# Nanobody recognition of a Sel1 repeat protein

The target was a Sel1 repeat family protein from Prevotellaceae.

Target sequence: MKNLWRTFFGFSDNGADETFAQALERAKHLLEINNYEDACRVLKYAEKYGNAEGMYQYGWCCWRGTGVVEDAVKAVRLWQKAASMGYQPAIRRCESIKDFIASIQ

Starting nanobody, numbered sequentially rather than by an antibody scheme: EVQLVESGGGVVQPGGSLRLSCVASRIISSLRFVAWYRQTPGNQRDWLATILTDGRTYYADSVKGRFTVSRDNAKNTVYLQMNSLRPEDTALYYCRDLDYDYWGQGTLVTVSS

Every structure and binding outcome described here was computed, and none was measured.

## CDR2 and the helix around target F100

In the first round, the L52S/Y58F variant was predicted to bind about as tightly as its parent, the starting design. Serine gave up leucine's packing on target F100, while phenylalanine kept target F100 and I104 but lost S103. Binder D54 approached the like-charged target E70, and binder D99 gained a salt bridge to target R64. Gains and losses may have cancelled, and the parent was retained.

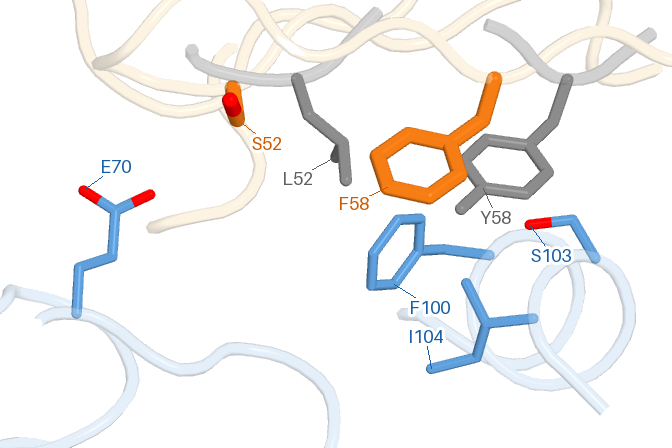
L52S/Y58F beside target E70, F100, S103 and I104, with old side chains gray, new ones orange and target residues blue. Throughout, dashed lines are the polar contacts of just the one model drawn; the text follows the consensus of the predictions, so the two can differ.

Bearing Y58M/D101Y, the binder was expected to bind far less strongly. Its Y58 had rested against target F100, S103 and I104, whereas D101 only grazed target S96. The variant could not be placed reliably. Losing the flat ring at 58 was a plausible cause, though added bulk at 101 may also have mattered.

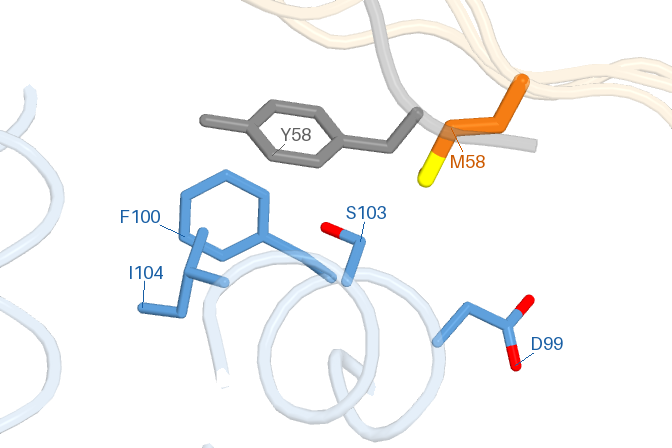
Y58M beside target D99, F100, S103 and I104.

## CDR1, CDR3 and the surface around target W63

The predicted effect of S29L was a large reduction in binding. Binder S29, in CDR1, had made no consistent contact with the target, and the variant had no dependable pose, so the contacts did not explain the result.

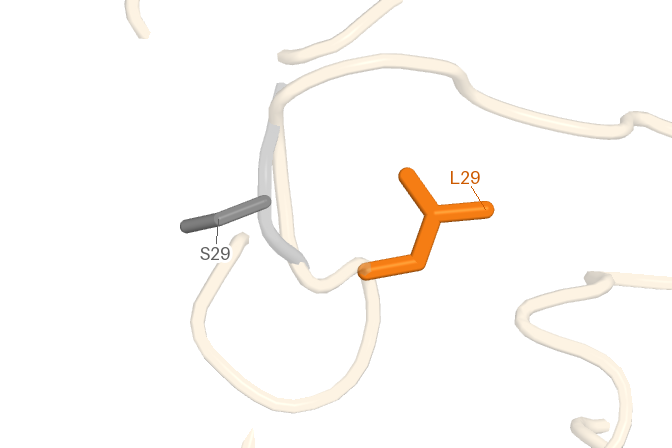
S29L laid onto the parent's pose, with no target residue near enough to draw.

T53S/L98I made for a worse binder in the prediction. L98, in CDR3, had packed against target W63 and F100 and formed a backbone hydrogen bond to target R93, while binder T53 merely brushed target E70. The variant's placement was uncertain. Isoleucine branches closer to the backbone than leucine and may have fitted those rings poorly, but neither replacement was tested alone.

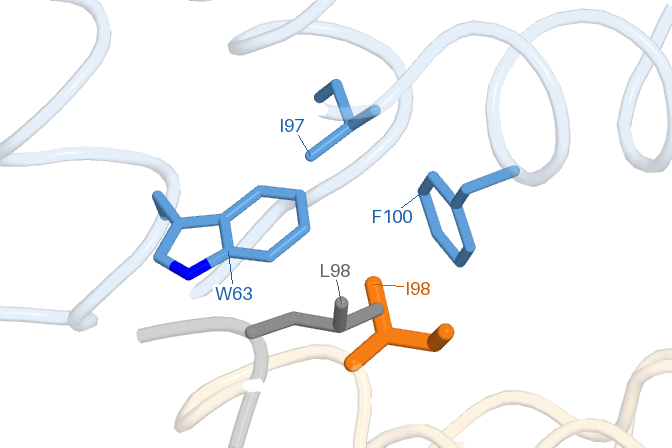
L98I beside target W63, I97 and F100.

For R32L, computed binding was greatly weakened relative to the parent. This CDR1 arginine had hydrogen-bonded to the backbone of target W63, lain against R64 and formed a salt bridge with E70. Leucine offers neither the charge nor a side-chain hydrogen bond, which probably explained why no convincing complex emerged.

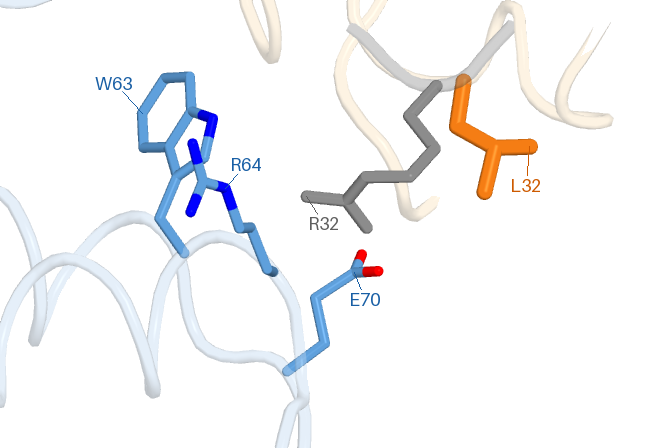
R32L laid onto the parent's pose, beside target W63, R64 and E70.

When the binder took on L52H/L98W, the result was a predicted loss of binding. Both leucines had touched target F100, with L98 also reaching target W63. No trustworthy pose was found, but a polar ring and a much larger one may have been hard to accommodate on this hydrophobic patch.

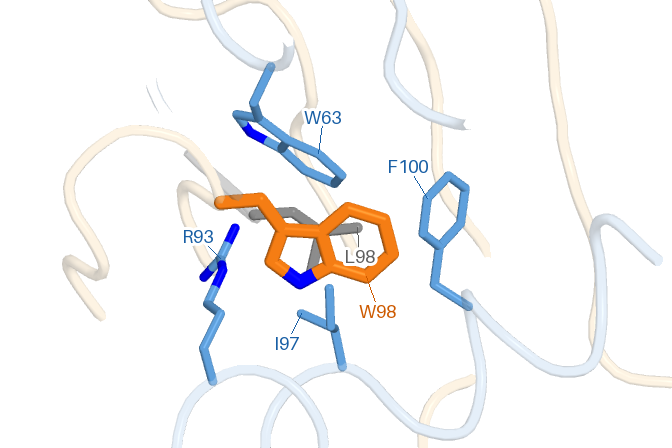
L98W beside target W63, R93, I97 and F100.

The L98E variant was modelled as binding far less tightly than the parent, and its position was unresolved. Although target R93 offered an opposite charge nearby, leucine's side chain had lain against target W63 and F100. Burying a carboxylate there would probably cost more in lost hydration than the arginine could repay.

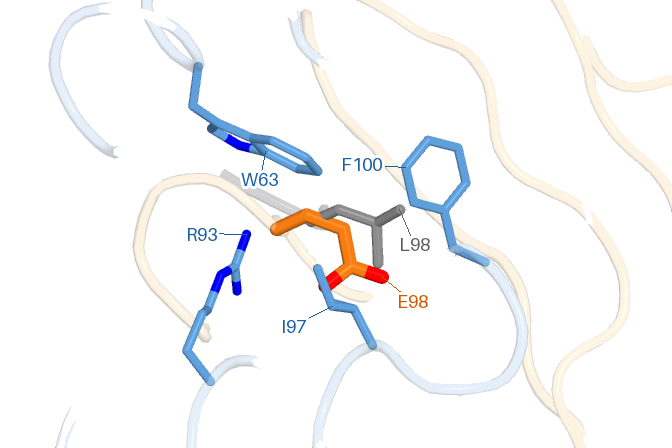
L98E beside target W63, R93, I97 and F100.

Bearing I28G, the binder was predicted to bind far more strongly, and it replaced the starting design as parent. Neither isoleucine nor glycine at this CDR1 position made a lasting target contact. The gains appeared in CDR3, where L98 now packed against target I97 and D101 hydrogen-bonded to target S96. Glycine's small size and flexibility may have let the loops settle differently.

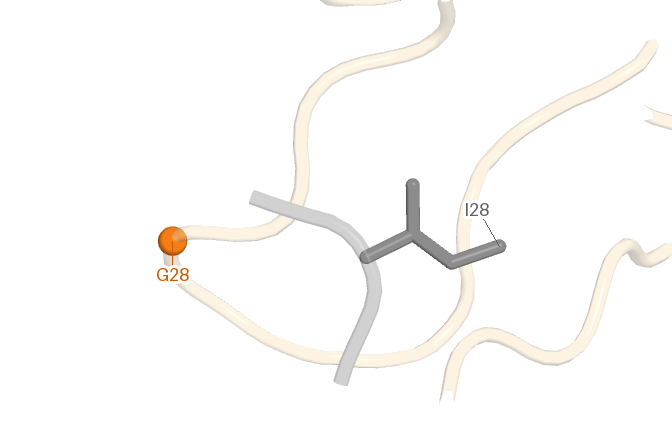
I28G with the old binder laid onto the new pose and no target residue near enough to draw.

## The flanks at target E70 and I104

The computed effect of R32P/Y58G was a large reduction in binding, with no reliable pose. Proline removed arginine's polar contacts with target W63 and E70, and glycine removed the ring covering target F100, S103 and I104. Either loss, or the altered backbone preferences, could have been responsible.

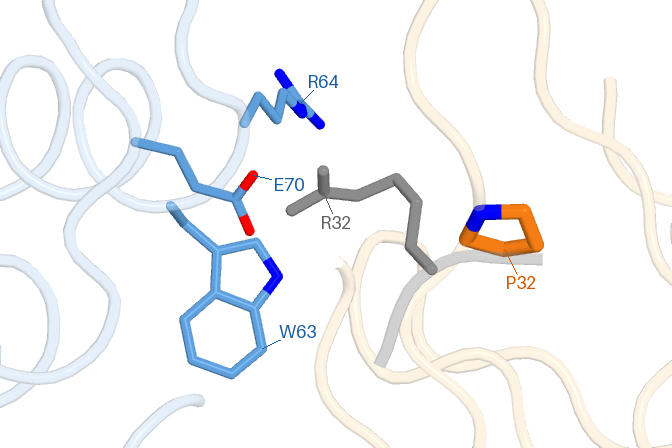
R32P beside target W63, R64 and E70.

T53K made for a far worse predicted binder. This CDR2 threonine had only skimmed target E70. Lysine could in principle pair with that glutamate, yet the variant found no settled position, and the faint original contact did not account for so large a loss.

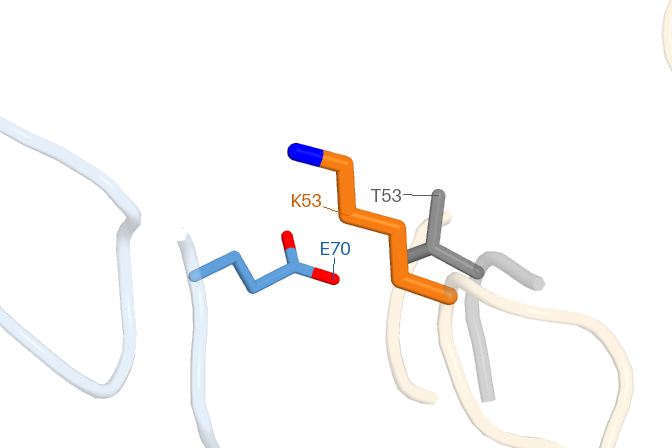
T53K laid onto the parent's pose, beside target E70.

## CDR3 and target S96

For Y58H/R96Q, predicted binding was much weakened. Binder R96 had hydrogen-bonded to both the side chain and the backbone of target S96, despite lying near the like-charged target R93. Glutamine has a shorter reach, and histidine offers less hydrophobic surface than tyrosine to target F100 and I104. Without a dependable pose, both explanations remained tentative.

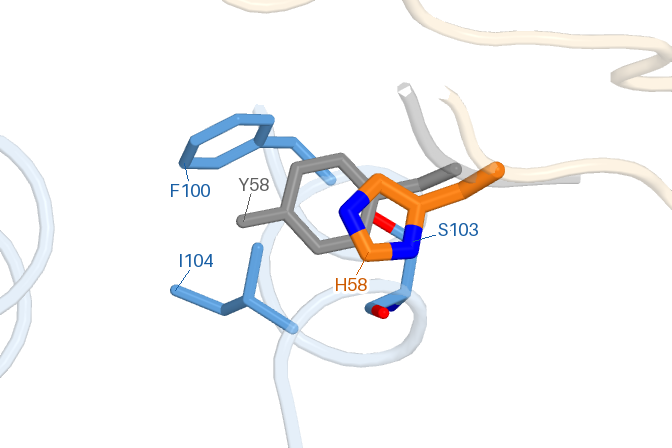
Y58H beside target F100, S103 and I104.

Taking on R96T/D99E brought a large loss of modelled binding. Threonine made no steady target contact. Binder E99 packed against target W60 and formed a salt bridge with R64, but lacked aspartate's hydrogen bond to target W63. The contacts from binder L98 to target I97 and from binder D101 to target S96 also disappeared. The new salt bridge apparently could not offset these losses.

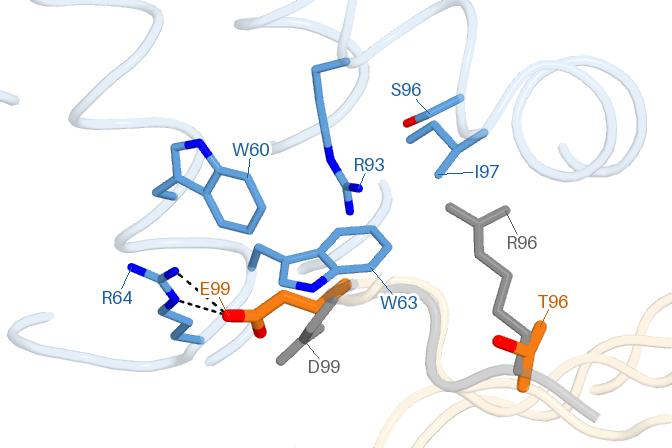
R96T/D99E beside target W60, W63, R64, R93, S96 and I97.

The R96E variant was expected to bind far less tightly than the parent and could not be positioned with confidence. Reversing the charge might have eased repulsion from target R93, but it removed the hydrogen-bond donors facing target S96. This single replacement suggested that arginine's bonds outweighed its awkward neighbour.

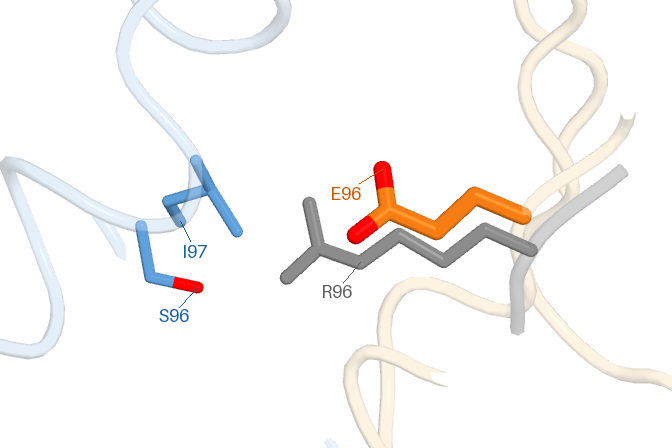
R96E beside target S96 and I97.

## CDR1 against target W63 and E70

Bearing F33L/R96L, the binder was predicted to bind far less strongly. Its F33 had packed against target W63, E70 and A72. Leucine offered less surface there, and at 96 it could not replace arginine's hydrogen bonds. The pose was uncertain, and the loss of R96 alone might have sufficed.

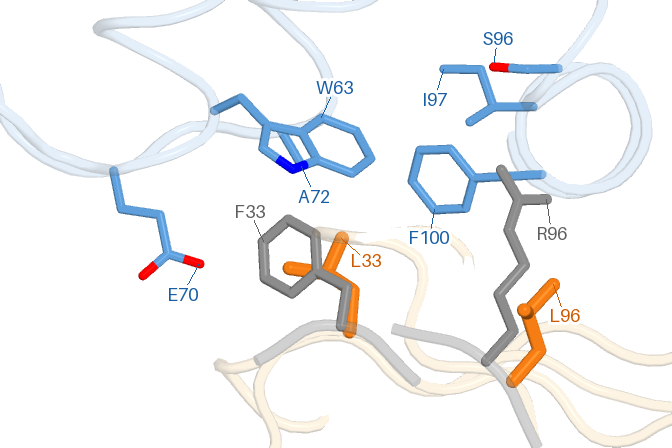
F33L/R96L beside target W63, E70, A72, S96, I97 and F100.

The modelled effect of R32K/F33D was a large reduction in binding, with no credible placement. Lysine kept the positive charge but not arginine's hydrogen-bonding geometry. Aspartate exchanged a ring for a negative charge near target E70, which probably added repulsion to the loss of packing.

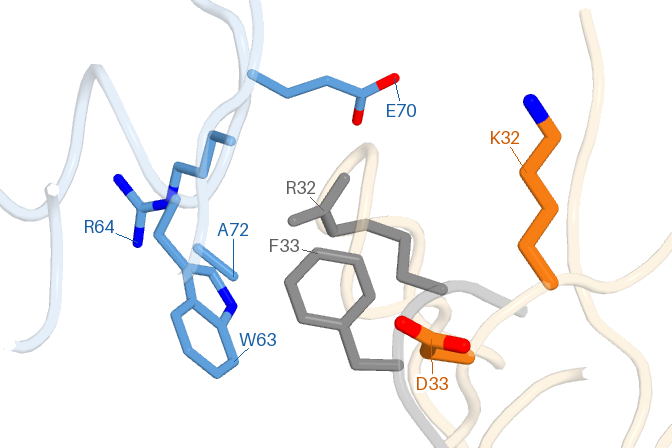
R32K/F33D beside target W63, R64, E70 and A72.

S29F/F33H made for a far better predicted binder, and both replacements were carried forward. Histidine lost the contact with target A72 but kept W63 and E70, adding a hydrogen bond to the W63 backbone. Binder D99 gained packing on target W60 and a salt bridge to R64. A ring able to hydrogen-bond seemed to suit this partly polar site, although binder F29, which had no regular target contact, may have contributed indirectly.

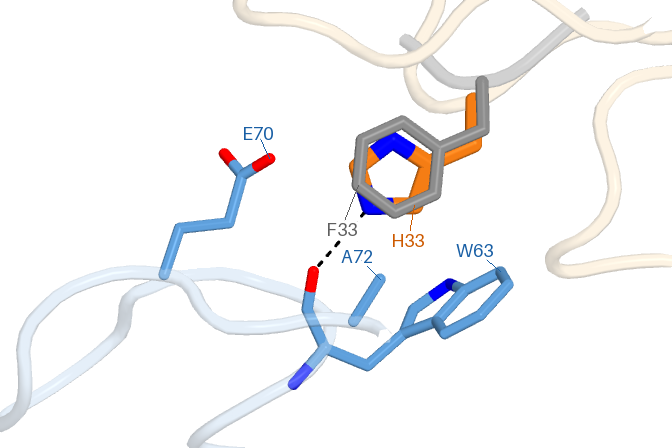
F33H beside target W63, E70 and A72.

## CDR2 between target E70 and F100

For S30R/D54N, computed binding improved, and the variant became the parent. Binder position 30 had no persistent target contact before or after. Binder D54 had sat near the negative charge of target E70, which the neutral asparagine touched only lightly. Relief of repulsion was a likely reason, though a contribution from R30 could not be excluded.

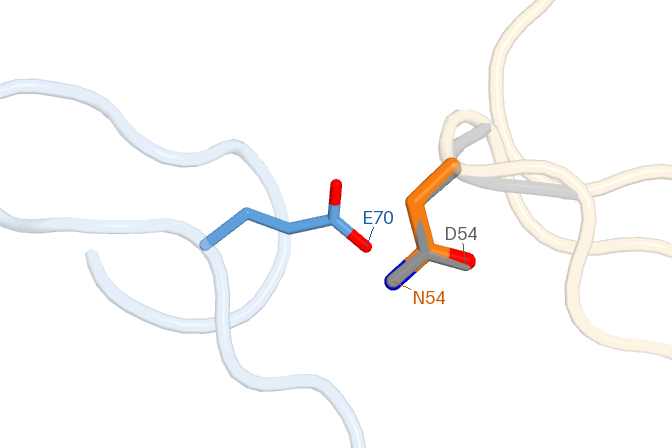
D54N beside target E70.

When the binder took on L52R, the result was a large predicted loss of binding. Leucine had packed against target A72 and F100, a nonpolar setting probably ill suited to a long, charged side chain. No reliable complex was obtained.

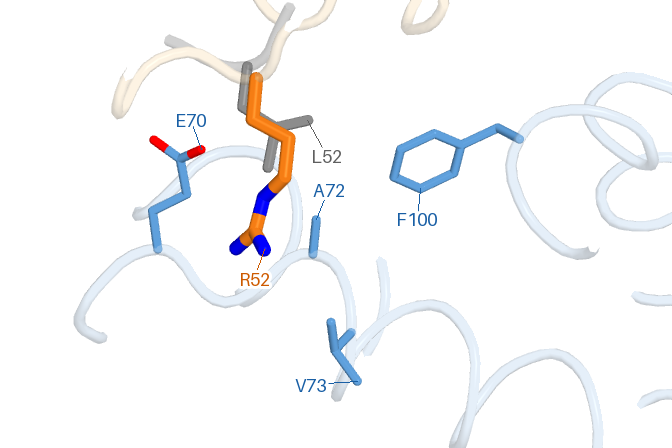
L52R beside target E70, A72, V73 and F100.

The T50E/D101E variant was predicted to bind far less tightly than the parent. Binder T50 had packed against target F100, and D101 had hydrogen-bonded to target S96. The variant adopted a different pose, with E50 packing and forming a salt bridge against target R92, and E101 touching target T66. These contacts appeared to be a poor exchange for the original arrangement.

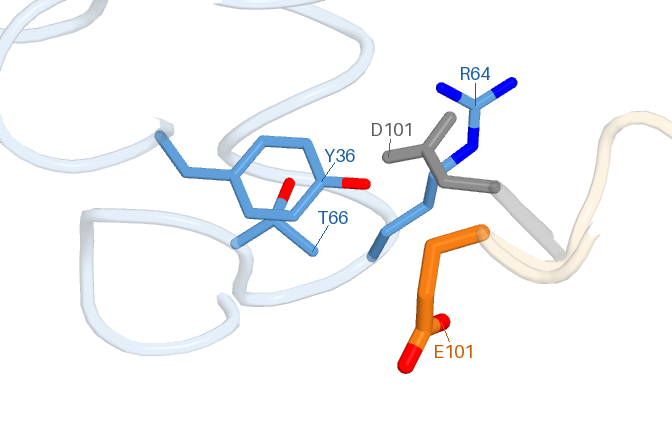
D101E with the old binder laid onto the new pose, beside target Y36, R64 and T66.

## The assembled interface

The best design carried I28G/S29F/S30R/F33H/D54N. It was predicted to bind far better than the starting nanobody, and its interface was modelled with confidence.

Final sequence: EVQLVESGGGVVQPGGSLRLSCVASRIGFRLRHVAWYRQTPGNQRDWLATILTNGRTYYADSVKGRFTVSRDNAKNTVYLQMNSLRPEDTALYYCRDLDYDYWGQGTLVTVSS

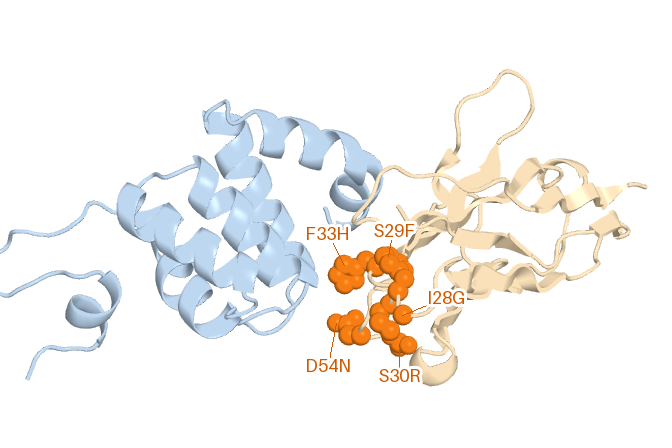
The final complex, with the target pale blue, the binder pale orange and side chains that differ from the start as orange spheres.

The predictions favored uncharged packing around target F100, supplied by binder T50, L52 and Y58, with framework W47 resting against target D99 and S103. Phenylalanine at 58 was tolerated together with serine at 52. In CDR3, they favored arginine at 96 and aspartate at 101 for hydrogen bonds to target S96, leucine at 98 against target W63, and aspartate at 99 to meet target W60, W63 and R64.

In CDR1, the preferred combination had glycine at 28, arginine at 32 and a hydrogen-bonding histidine at 33, accompanied by F29 and R30. Binder R32 ended up packing against target R64 and bonding to its backbone, while target E70 took a hydrogen bond from binder T53, next to the neutral N54.

The predictions argued against placing charges at the binder's packing positions 33, 50, 52 and 98, removing R32 or R96, stripping the ring from 58, or putting lysine at 53. The evidence for 33, 50 and 58 came only from paired replacements. Overall, they favored preserving the hydrophobic packing and its neighbouring hydrogen bonds over gaining a salt bridge at their expense.